# Fitting an antibody to a Pseudomonas TfoX domain

The surface this antibody covers is mostly helical, with loops along its edges. It has a nonpolar patch of leucine, alanine, phenylalanine and tryptophan, accompanied by acidic side chains, histidines and exposed backbone. It belongs to a TfoX N-terminal domain-containing protein from Pseudomonas, and the binder is an Fv, the paired variable domains of a heavy and a light chain.

Target sequence: MSSSREYLTFILDQLEPLGHLSNKRMFGCTGIYLNGLMFALIDSDNSIYVKSDADSVALFDAAECHPFTYRSRGREVALSYWSVPHSAVDDRDELLFWARRGVEAAVRGSHKV

Starting antibody: VH: QVQLQESGPGLVKPSETLSLTCTVSGFSDKDPFDHWVRQAPGKGLEWLGVIYNEGIRHYNTPFTSRLTISVDTSKNQFSLKLSSVTAADTAVYYCARAAPRNRYHWGQGTLVTVSS VL: EIVLTQSPDFQSVTPKEKVTITCRASQSVSNRLHWYQQKPDQSPKLLIKHANQLMSGIPSRFSGSGSGTDFTLTINSLEAEDAATYYCQQGYSYPRTFGQGTKLEIK

The predicted pose of the binder on its target:
Amino acid sequence: MSSSREYLTFILDQLEPLGHLSNKRMFGCTGIYLNGLMFALIDSDNSIYVKSDADSVALFDAAECHPFTYRSRGREVALSYWSVPHSAVDDRDELLFWARRGVEAAVRGSHKV
Amino acid sequence: QVQLQESGPGLVKPSETLSLTCTVSGFSDKDPFDHWVRQAPGKGLEWLGVIYNEGIRHYNTPFTSRLTISVDTSKNQFSLKLSSVTAADTAVYYCARAAPRNRYHWGQGTLVTVSS
Amino acid sequence: EIVLTQSPDFQSVTPKEKVTITCRASQSVSNRLHWYQQKPDQSPKLLIKHANQLMSGIPSRFSGSGSGTDFTLTINSLEAEDAATYYCQQGYSYPRTFGQGTKLEIK
């Protein structure tokens, strides 16, 4: 339905209440940053994922989300980013709920390093 | 340890509102996903809806105009109201909670009969 | 809405036999397919989540397989206590949906 650029613009508009957002093209994906911390990504299929960690992963599992993965030479590689439920894309409050979990995980990760 | 218990009237008259409360006892989790499911006598399971994030709701399509699910976090309770009931709404009603750390719990179910 | 169709609707089985129940989704649910067991006058009990993850306390004779649209629940050596109705349920999208159920009875 939407092009990748149109989808990115839509997602950034939905997430505007979080604060100062930026984005950067990555191989096959677009990363989304709040105040310089990457907390979300959009894959080539216009699916949104948010950063997770040990403190948050159980919530994503309880919501039946799935980790971001990609294939490299027949192997599946997983990142510590988890899908947002399909229903959330069309509901700003629901999308913000999940995005804030990603921001929290990104902030926690920044303090470890 | 964690228990869910449905409560409310077992008999409801046609055209009135069916009202049930699920009380969760034991450990209280952050960010639970609270569901209602029903089962008409001799029939299969029917998902009704979910509430989470203190107000995000999804309802099964046939119920969008009649169903309200709400939560009272201070009492660790969530509730169901189904308006304009008919005999077709006679069922065992189950509450269920999905919460972080593999906490998947069902209540024992309560039969609600819709009859004049 | 994602429709789940189970097969068979009913099966009369002999103890110690292998039982296979299938669930077909009208569109892909990835691995977000769960299996419940329900005995008479009891609430449903989650056996397997995410297609093949056996829940704690569930006997190892139960197993699940599949992804996408085609899923299977297997009971490798049926015991009398396994007489019940079995439901698949998808957690991929809202509304959540259940299969119509498969009733197993002991011969």

All structures and outcomes here are computed, so every change in binding is a prediction rather than a measurement. Residues are numbered sequentially along each chain, not by an antibody convention.

At the start, the heavy chain covers the nonpolar patch around target Leu59, Phe97 and Trp98, while the light chain meets target Asp61, Glu64, His66 and His86. Each candidate makes one substitution in the parent sequence, meaning the best design so far.

## 1. Asparagine in place of heavy Tyr104

Heavy Tyr104, in the CDR-H3 loop, only grazes target Asp61 and Ala62. With asparagine there, predicted binding is essentially unchanged, and the parent sequence keeps tyrosine.

Asparagine makes no lasting contact with the target. Elsewhere, heavy His58 settles against target Ser87, and light Arg96 gains a hydrogen bond to the backbone of target Ala63. The ring may contribute little here, or these gains may offset its loss.

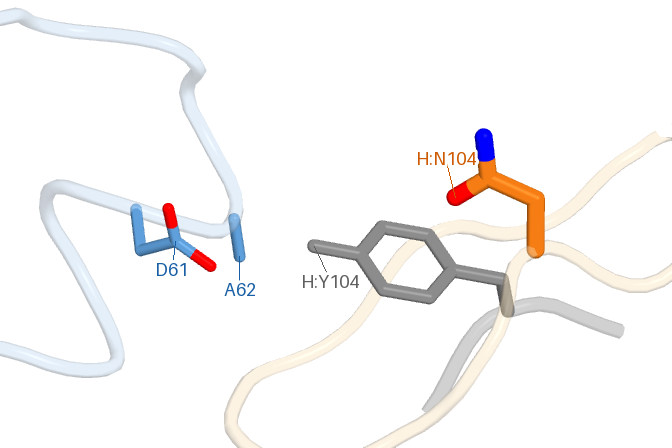
Asparagine (orange) in place of heavy Tyr104 (gray), with target Asp61 and Ala62 (blue). Only one of the repeated predictions is pictured each time, with dashes for its possible hydrogen bonds; only those that persist from model to model count as bonds in the text.

## 2. Tryptophan in place of light Arg32

In CDR-L1, light Arg32 hydrogen-bonds to the backbone of target Glu64 and Cys65 and rests against Glu64 and His66. Predicted affinity falls sharply with tryptophan, so arginine stays.

The modelled complex is too uncertain to show new contacts. A plausible reading is that a broad, rigid ring system cannot fit beside this target loop, where a flexible arginine can bend.

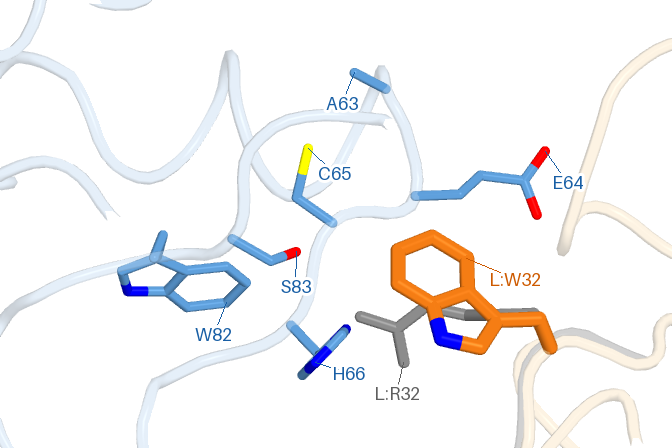
Tryptophan in place of light Arg32, laid onto the parent's pose, with target Glu64, Cys65, His66 and Trp82.

## 3. Valine in place of heavy Ala98

The methyl group of heavy Ala98, in CDR-H3, just reaches target Ala62. Valine leaves predicted affinity about where it was and is not carried forward.

The larger side chain does pack against Ala62, but the salt bridges from light Lys49 to target Asp61 and from light Arg96 to target Glu64 disappear. The gain and the losses may cancel.

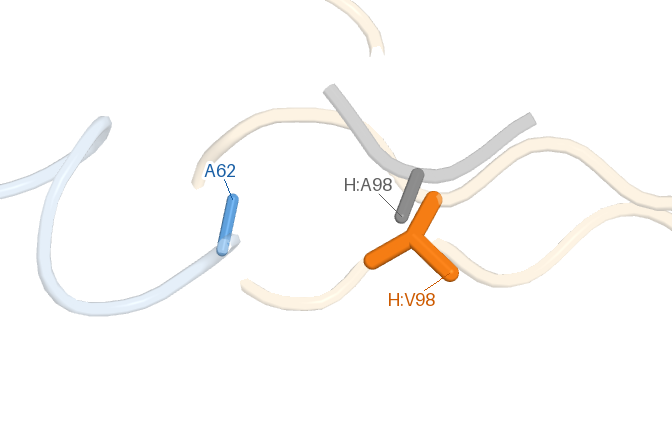
Valine in place of heavy Ala98, with target Ala62.

## 4. Phenylalanine in place of heavy Asn53

Heavy Asn53, in CDR-H2, lies against the ring of target Phe97. Phenylalanine here is predicted to destabilize the complex, and the parent sequence stands.

No reliable arrangement of the partners emerges, so contacts cannot explain the result. Aromatic rings often pair well, but they need room and a suitable angle, which this loop may not offer.

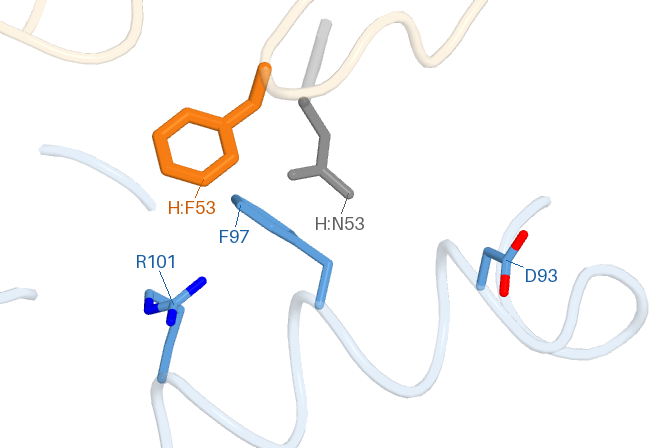
Phenylalanine in place of heavy Asn53, with target residues Asp93, Phe97 and Arg101.

## 5. Lysine in place of light His50

From CDR-L2, light His50 makes only glancing contact with target Asp61 and Glu64. Predicted binding is about the same with lysine, so histidine is retained.

Lysine forms a salt bridge with Asp61. Charged groups must give up some surrounding water to pair, and that cost may consume the benefit.

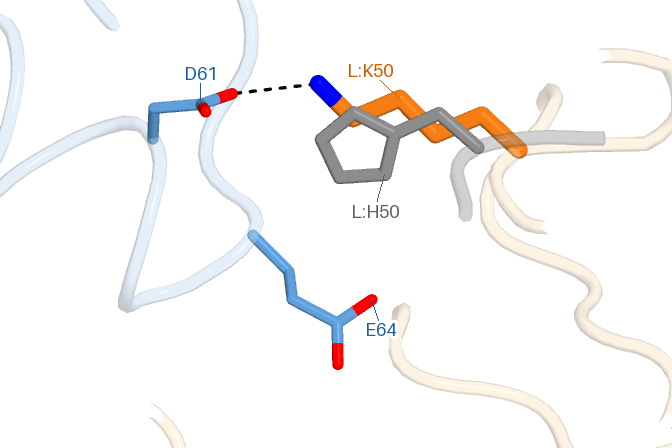
Lysine in place of light His50, with target Asp61 and Glu64.

## 6. Histidine in place of heavy Phe33

Heavy Phe33, in CDR-H1, nestles among target Leu59, Ala63 and Trp98. With histidine, predicted affinity decreases, and the substitution is dropped.

This candidate cannot be placed on the target with confidence. Histidine is smaller and more polar than phenylalanine, which probably makes it a poorer match for these hydrophobic neighbours.

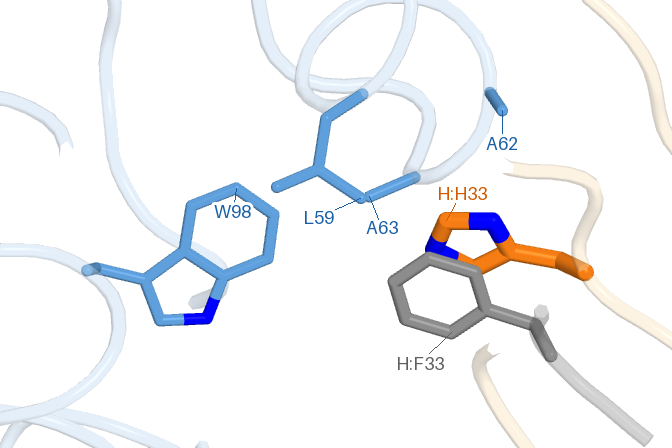
Histidine in place of heavy Phe33, with target Leu59, Ala62, Ala63 and Trp98.

## 7. Glutamate in place of heavy Gly55

Heavy Gly55, in CDR-H2, has no side chain and no consistent contact with the target. Predicted binding is improved by glutamate, and this candidate becomes the parent sequence.

The new side chain lies against target Phe97, probably using the nonpolar carbons below its charged tip. Heavy Tyr52, Ile56 and Pro100 gain packing against target Leu59, Trp98 and Ala62, respectively. In exchange, heavy Tyr52 loses its hydrogen bond to target Glu94, heavy Asn53 leaves target Phe97, and light Arg32 stops packing against target Glu64. Better overall coverage of the nonpolar patch may explain the gain.

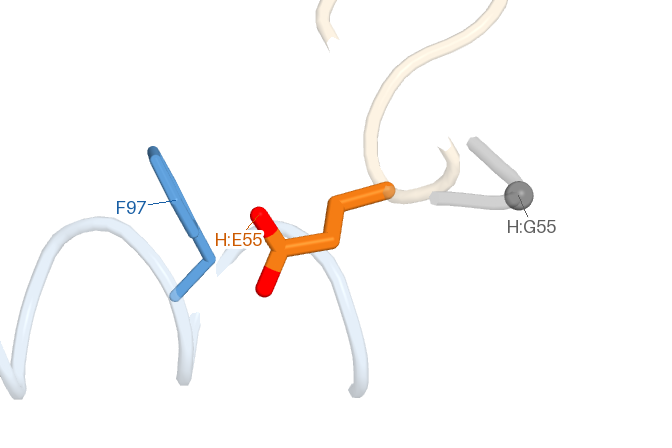
Glutamate in place of heavy Gly55, with target Phe97.

## 8. Glycine in place of heavy Arg101

Heavy Arg101, in CDR-H3, hydrogen-bonds to target Asp61 through its own backbone. Predicted affinity holds roughly steady with glycine, and the parent sequence keeps arginine.

Glycine makes the same backbone bond, which likely explains why losing a long, charged side chain matters so little.

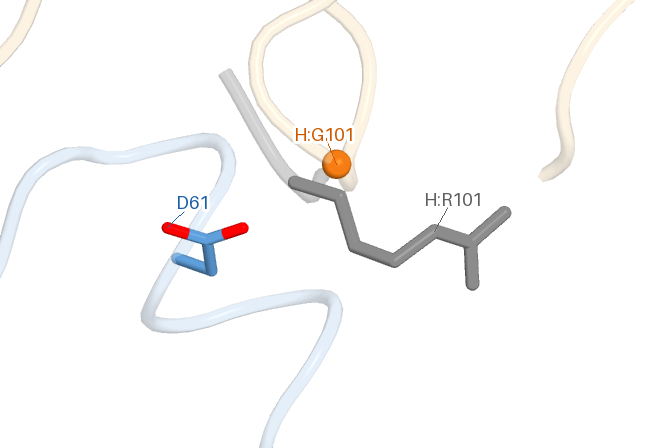
Glycine in place of heavy Arg101, with target Asp61.

## 9. Lysine in place of light His34

In CDR-L1, light His34 touches target Glu64 and forms a hydrogen bond with it. Lysine is predicted neither to stabilize nor to destabilize the complex appreciably, so it is not adopted.

A salt bridge to Glu64 replaces the earlier contacts, apparently an even trade between ways of engaging the same carboxylate.

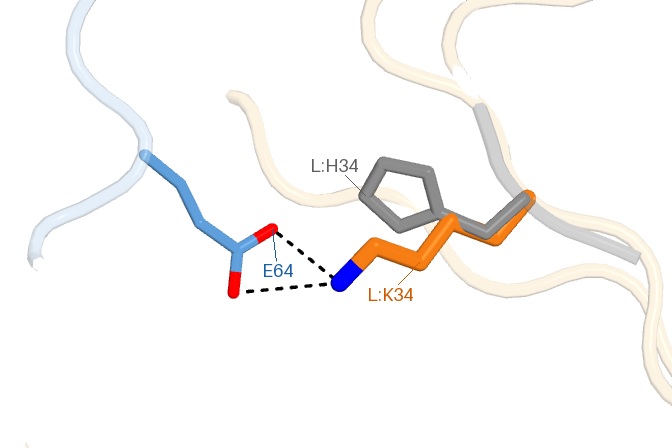
Lysine in place of light His34, with target Glu64.

## 10. Tyrosine in place of light Arg32

In the current parent sequence, light Arg32 still bonds to the backbone of target Glu64 and Cys65 and leans on His66. Predicted binding is reduced with tyrosine, and the candidate is set aside.

Tyrosine packs against target His66 and hydrogen-bonds to its backbone, while the bonds to Glu64 and Cys65 are gone. As with tryptophan, a stiff aromatic group may be hard to accommodate beside this loop.

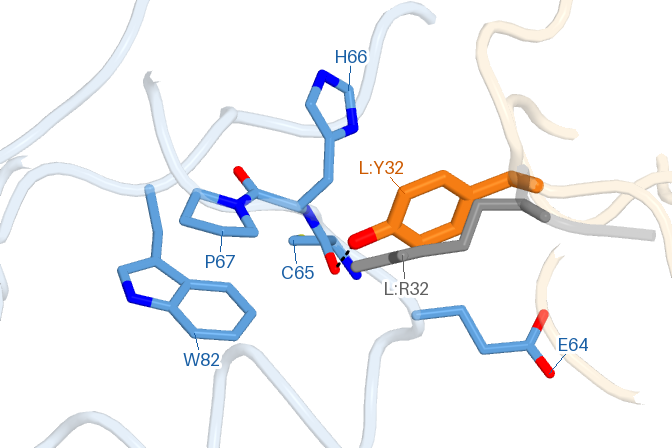
Tyrosine in place of light Arg32, with target Glu64, Cys65, His66, Pro67 and Trp82.

## 11. Serine in place of heavy Asp34

Heavy Asp34 sits in CDR-H1 without any persistent target contact. Serine brings no clear change in predicted binding, so aspartate remains.

Serine does not engage the target either, though other contacts shift. Heavy Tyr52 regains its hydrogen bond to target Glu94 and trades target Leu59 for Trp98, and light Arg32 again rests on target Glu64. Heavy Glu55 and Ile56 lose their packing against target Phe97 and Trp98, respectively. The interface seems to allow different arrangements of similar worth.

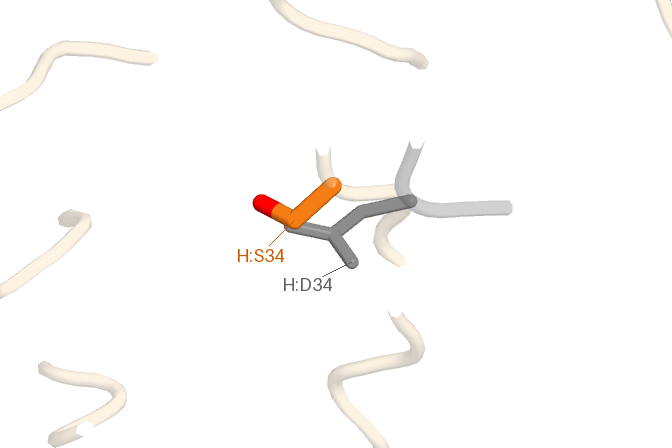
Serine in place of heavy Asp34, with no target residue near enough to be drawn.

## 12. Alanine in place of heavy Pro100

Heavy Pro100, in CDR-H3, sits against Ala58 and Ala62 on a target helix. Predicted affinity rises with alanine, which joins heavy Glu55 in the parent sequence.

Alanine keeps the contact with target Ala58 and meets Asp61 instead of Ala62, while heavy Ile56 loses contact with target Glu94. Removing the proline ring may let the loop settle more comfortably along the helix while still presenting a small, nonpolar group.

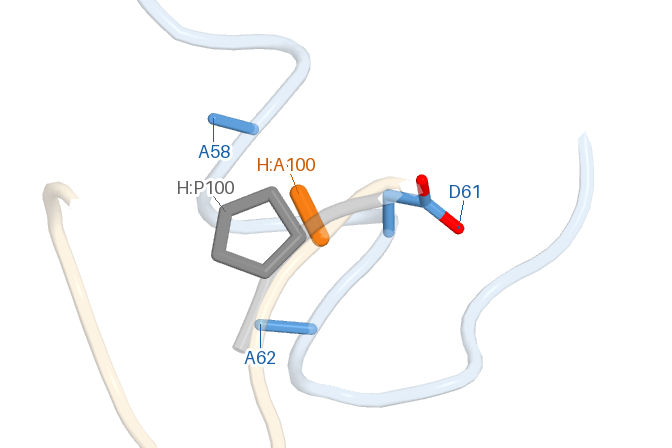
Alanine in place of heavy Pro100, with target Ala58, Asp61 and Ala62.

## 13. Tyrosine in place of heavy Phe33

Heavy Phe33 now contacts target Leu59, Ala62 and Ala63, and tyrosine adds only a hydroxyl to its ring. The substitution is predicted to destabilize the complex, so phenylalanine stays.

Tyrosine touches the same residues, so the contacts alone do not explain the decline. Taken with the histidine result, it suggests that this site disfavours polar atoms on the ring.

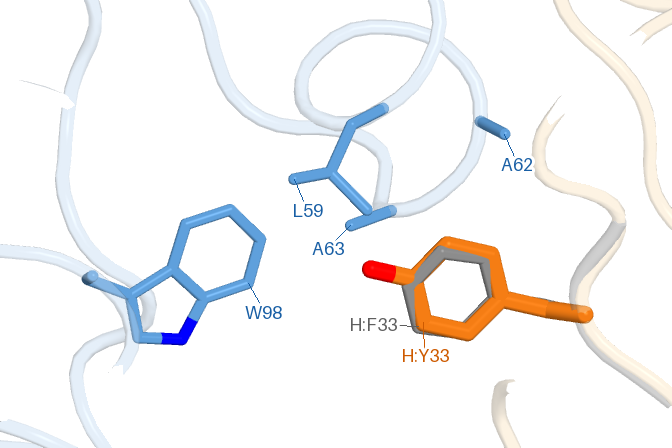
Tyrosine in place of heavy Phe33, with target Leu59, Ala62, Ala63 and Trp98.

## 14. Aspartate in place of heavy Ala100

Heavy Ala100 rests against target Ala58 and Asp61. Predicted affinity falls with aspartate, and the parent sequence keeps alanine.

Aspartate holds on to Ala58 but not Asp61, and a hydrogen bond from heavy Lys30 to the backbone of target Asp55 is lost. Repulsion between the new carboxylate and target Asp61 is a likely cause.

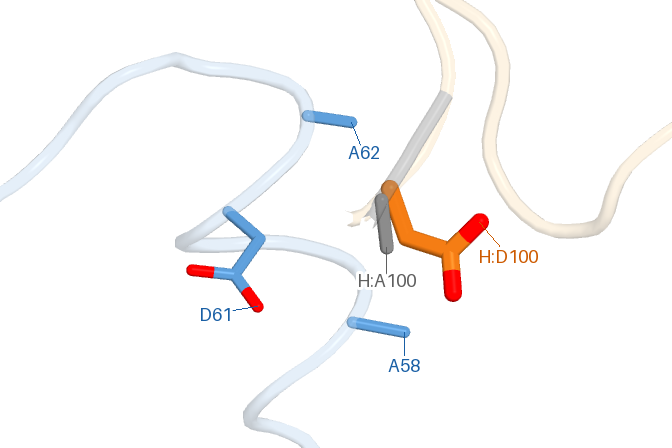
Aspartate in place of heavy Ala100, with target Ala58, Asp61 and Ala62.

## 15. Serine in place of light Arg32

Light Arg32 reaches the backbone of target Glu64 and Cys65 with hydrogen bonds and lies against His66. With serine, predicted affinity increases greatly, and the substitution is carried forward.

Serine itself only brushes target Glu64 and His66, but the surrounding interface changes. Light His50 packs against target Glu64 as light His34 lets go of it, light Lys49 recovers its salt bridge to target Asp61, and heavy Phe33 again reaches target Trp98. Since both aromatic replacements fare worse than arginine, size may be what matters: a small residue could let the antibody seat better, outweighing the lost hydrogen bonds.

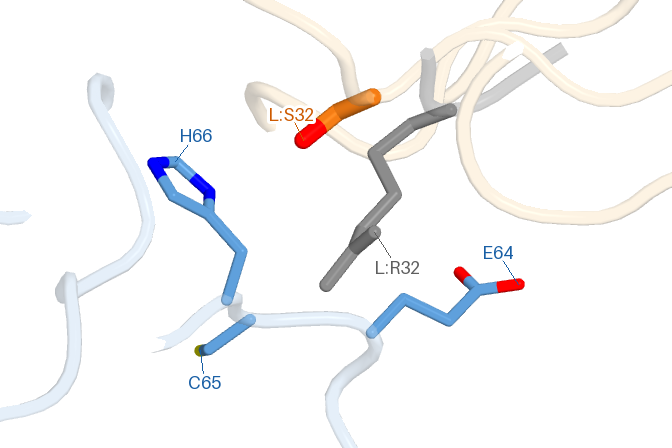
Serine in place of light Arg32, with target Glu64, Cys65 and His66.

## The resulting antibody

The best design overall is candidate 15, with glutamate in place of heavy Gly55, alanine in place of heavy Pro100 and serine in place of light Arg32. Its predicted binding is greatly improved over the start, and its interface is modelled with confidence.

Final antibody: VH: QVQLQESGPGLVKPSETLSLTCTVSGFSDKDPFDHWVRQAPGKGLEWLGVIYNEEIRHYNTPFTSRLTISVDTSKNQFSLKLSSVTAADTAVYYCARAAARNRYHWGQGTLVTVSS VL: EIVLTQSPDFQSVTPKEKVTITCRASQSVSNSLHWYQQKPDQSPKLLIKHANQLMSGIPSRFSGSGSGTDFTLTINSLEAEDAATYYCQQGYSYPRTFGQGTKLEIK

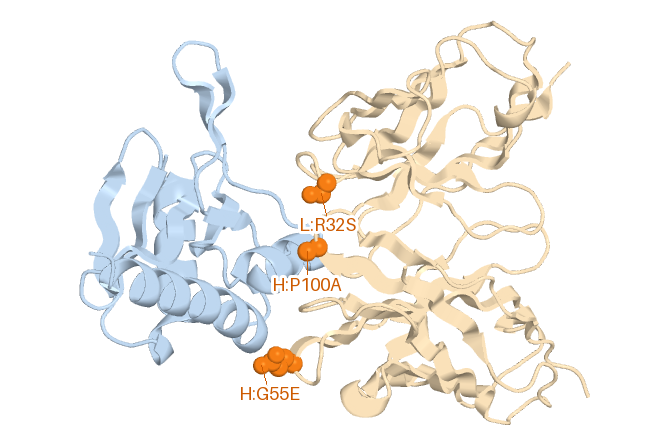
The whole final complex, with the target in pale blue, the antibody in pale orange and the side chains that differ from the start as orange spheres.

## What this target wants from a binder

The predictions favor broad coverage of the nonpolar patch. Heavy Phe33 lies against target Leu59, Ala62, Ala63 and Trp98, where a plain hydrophobic ring does better than histidine or tyrosine. Heavy Tyr52 and Ile56 extend that coverage to target Phe97. Nearby, glutamate is preferred to glycine at heavy position 55, but phenylalanine at heavy position 53 is disfavored.

Along the helix bearing target Asp61, the predictions favor a small, uncharged residue at heavy position 100, with alanine ahead of proline and aspartate. Heavy position 101 contributes through its backbone and tolerates losing its side chain.

The light chain supplies much of the polar contact in the final model. Its Lys49 and Arg96 pair with target Asp61 and Glu64, its His50 meets target Glu64 and Cys65, and its Tyr92, Ser93 and Tyr94 hold the target stretch from Pro85 to Ser87. Extra lysines at light positions 34 or 50 bring no predicted benefit. At light position 32, where the largest predicted changes occur, the preference is for a small side chain such as serine, and bulky aromatics are the ones to avoid.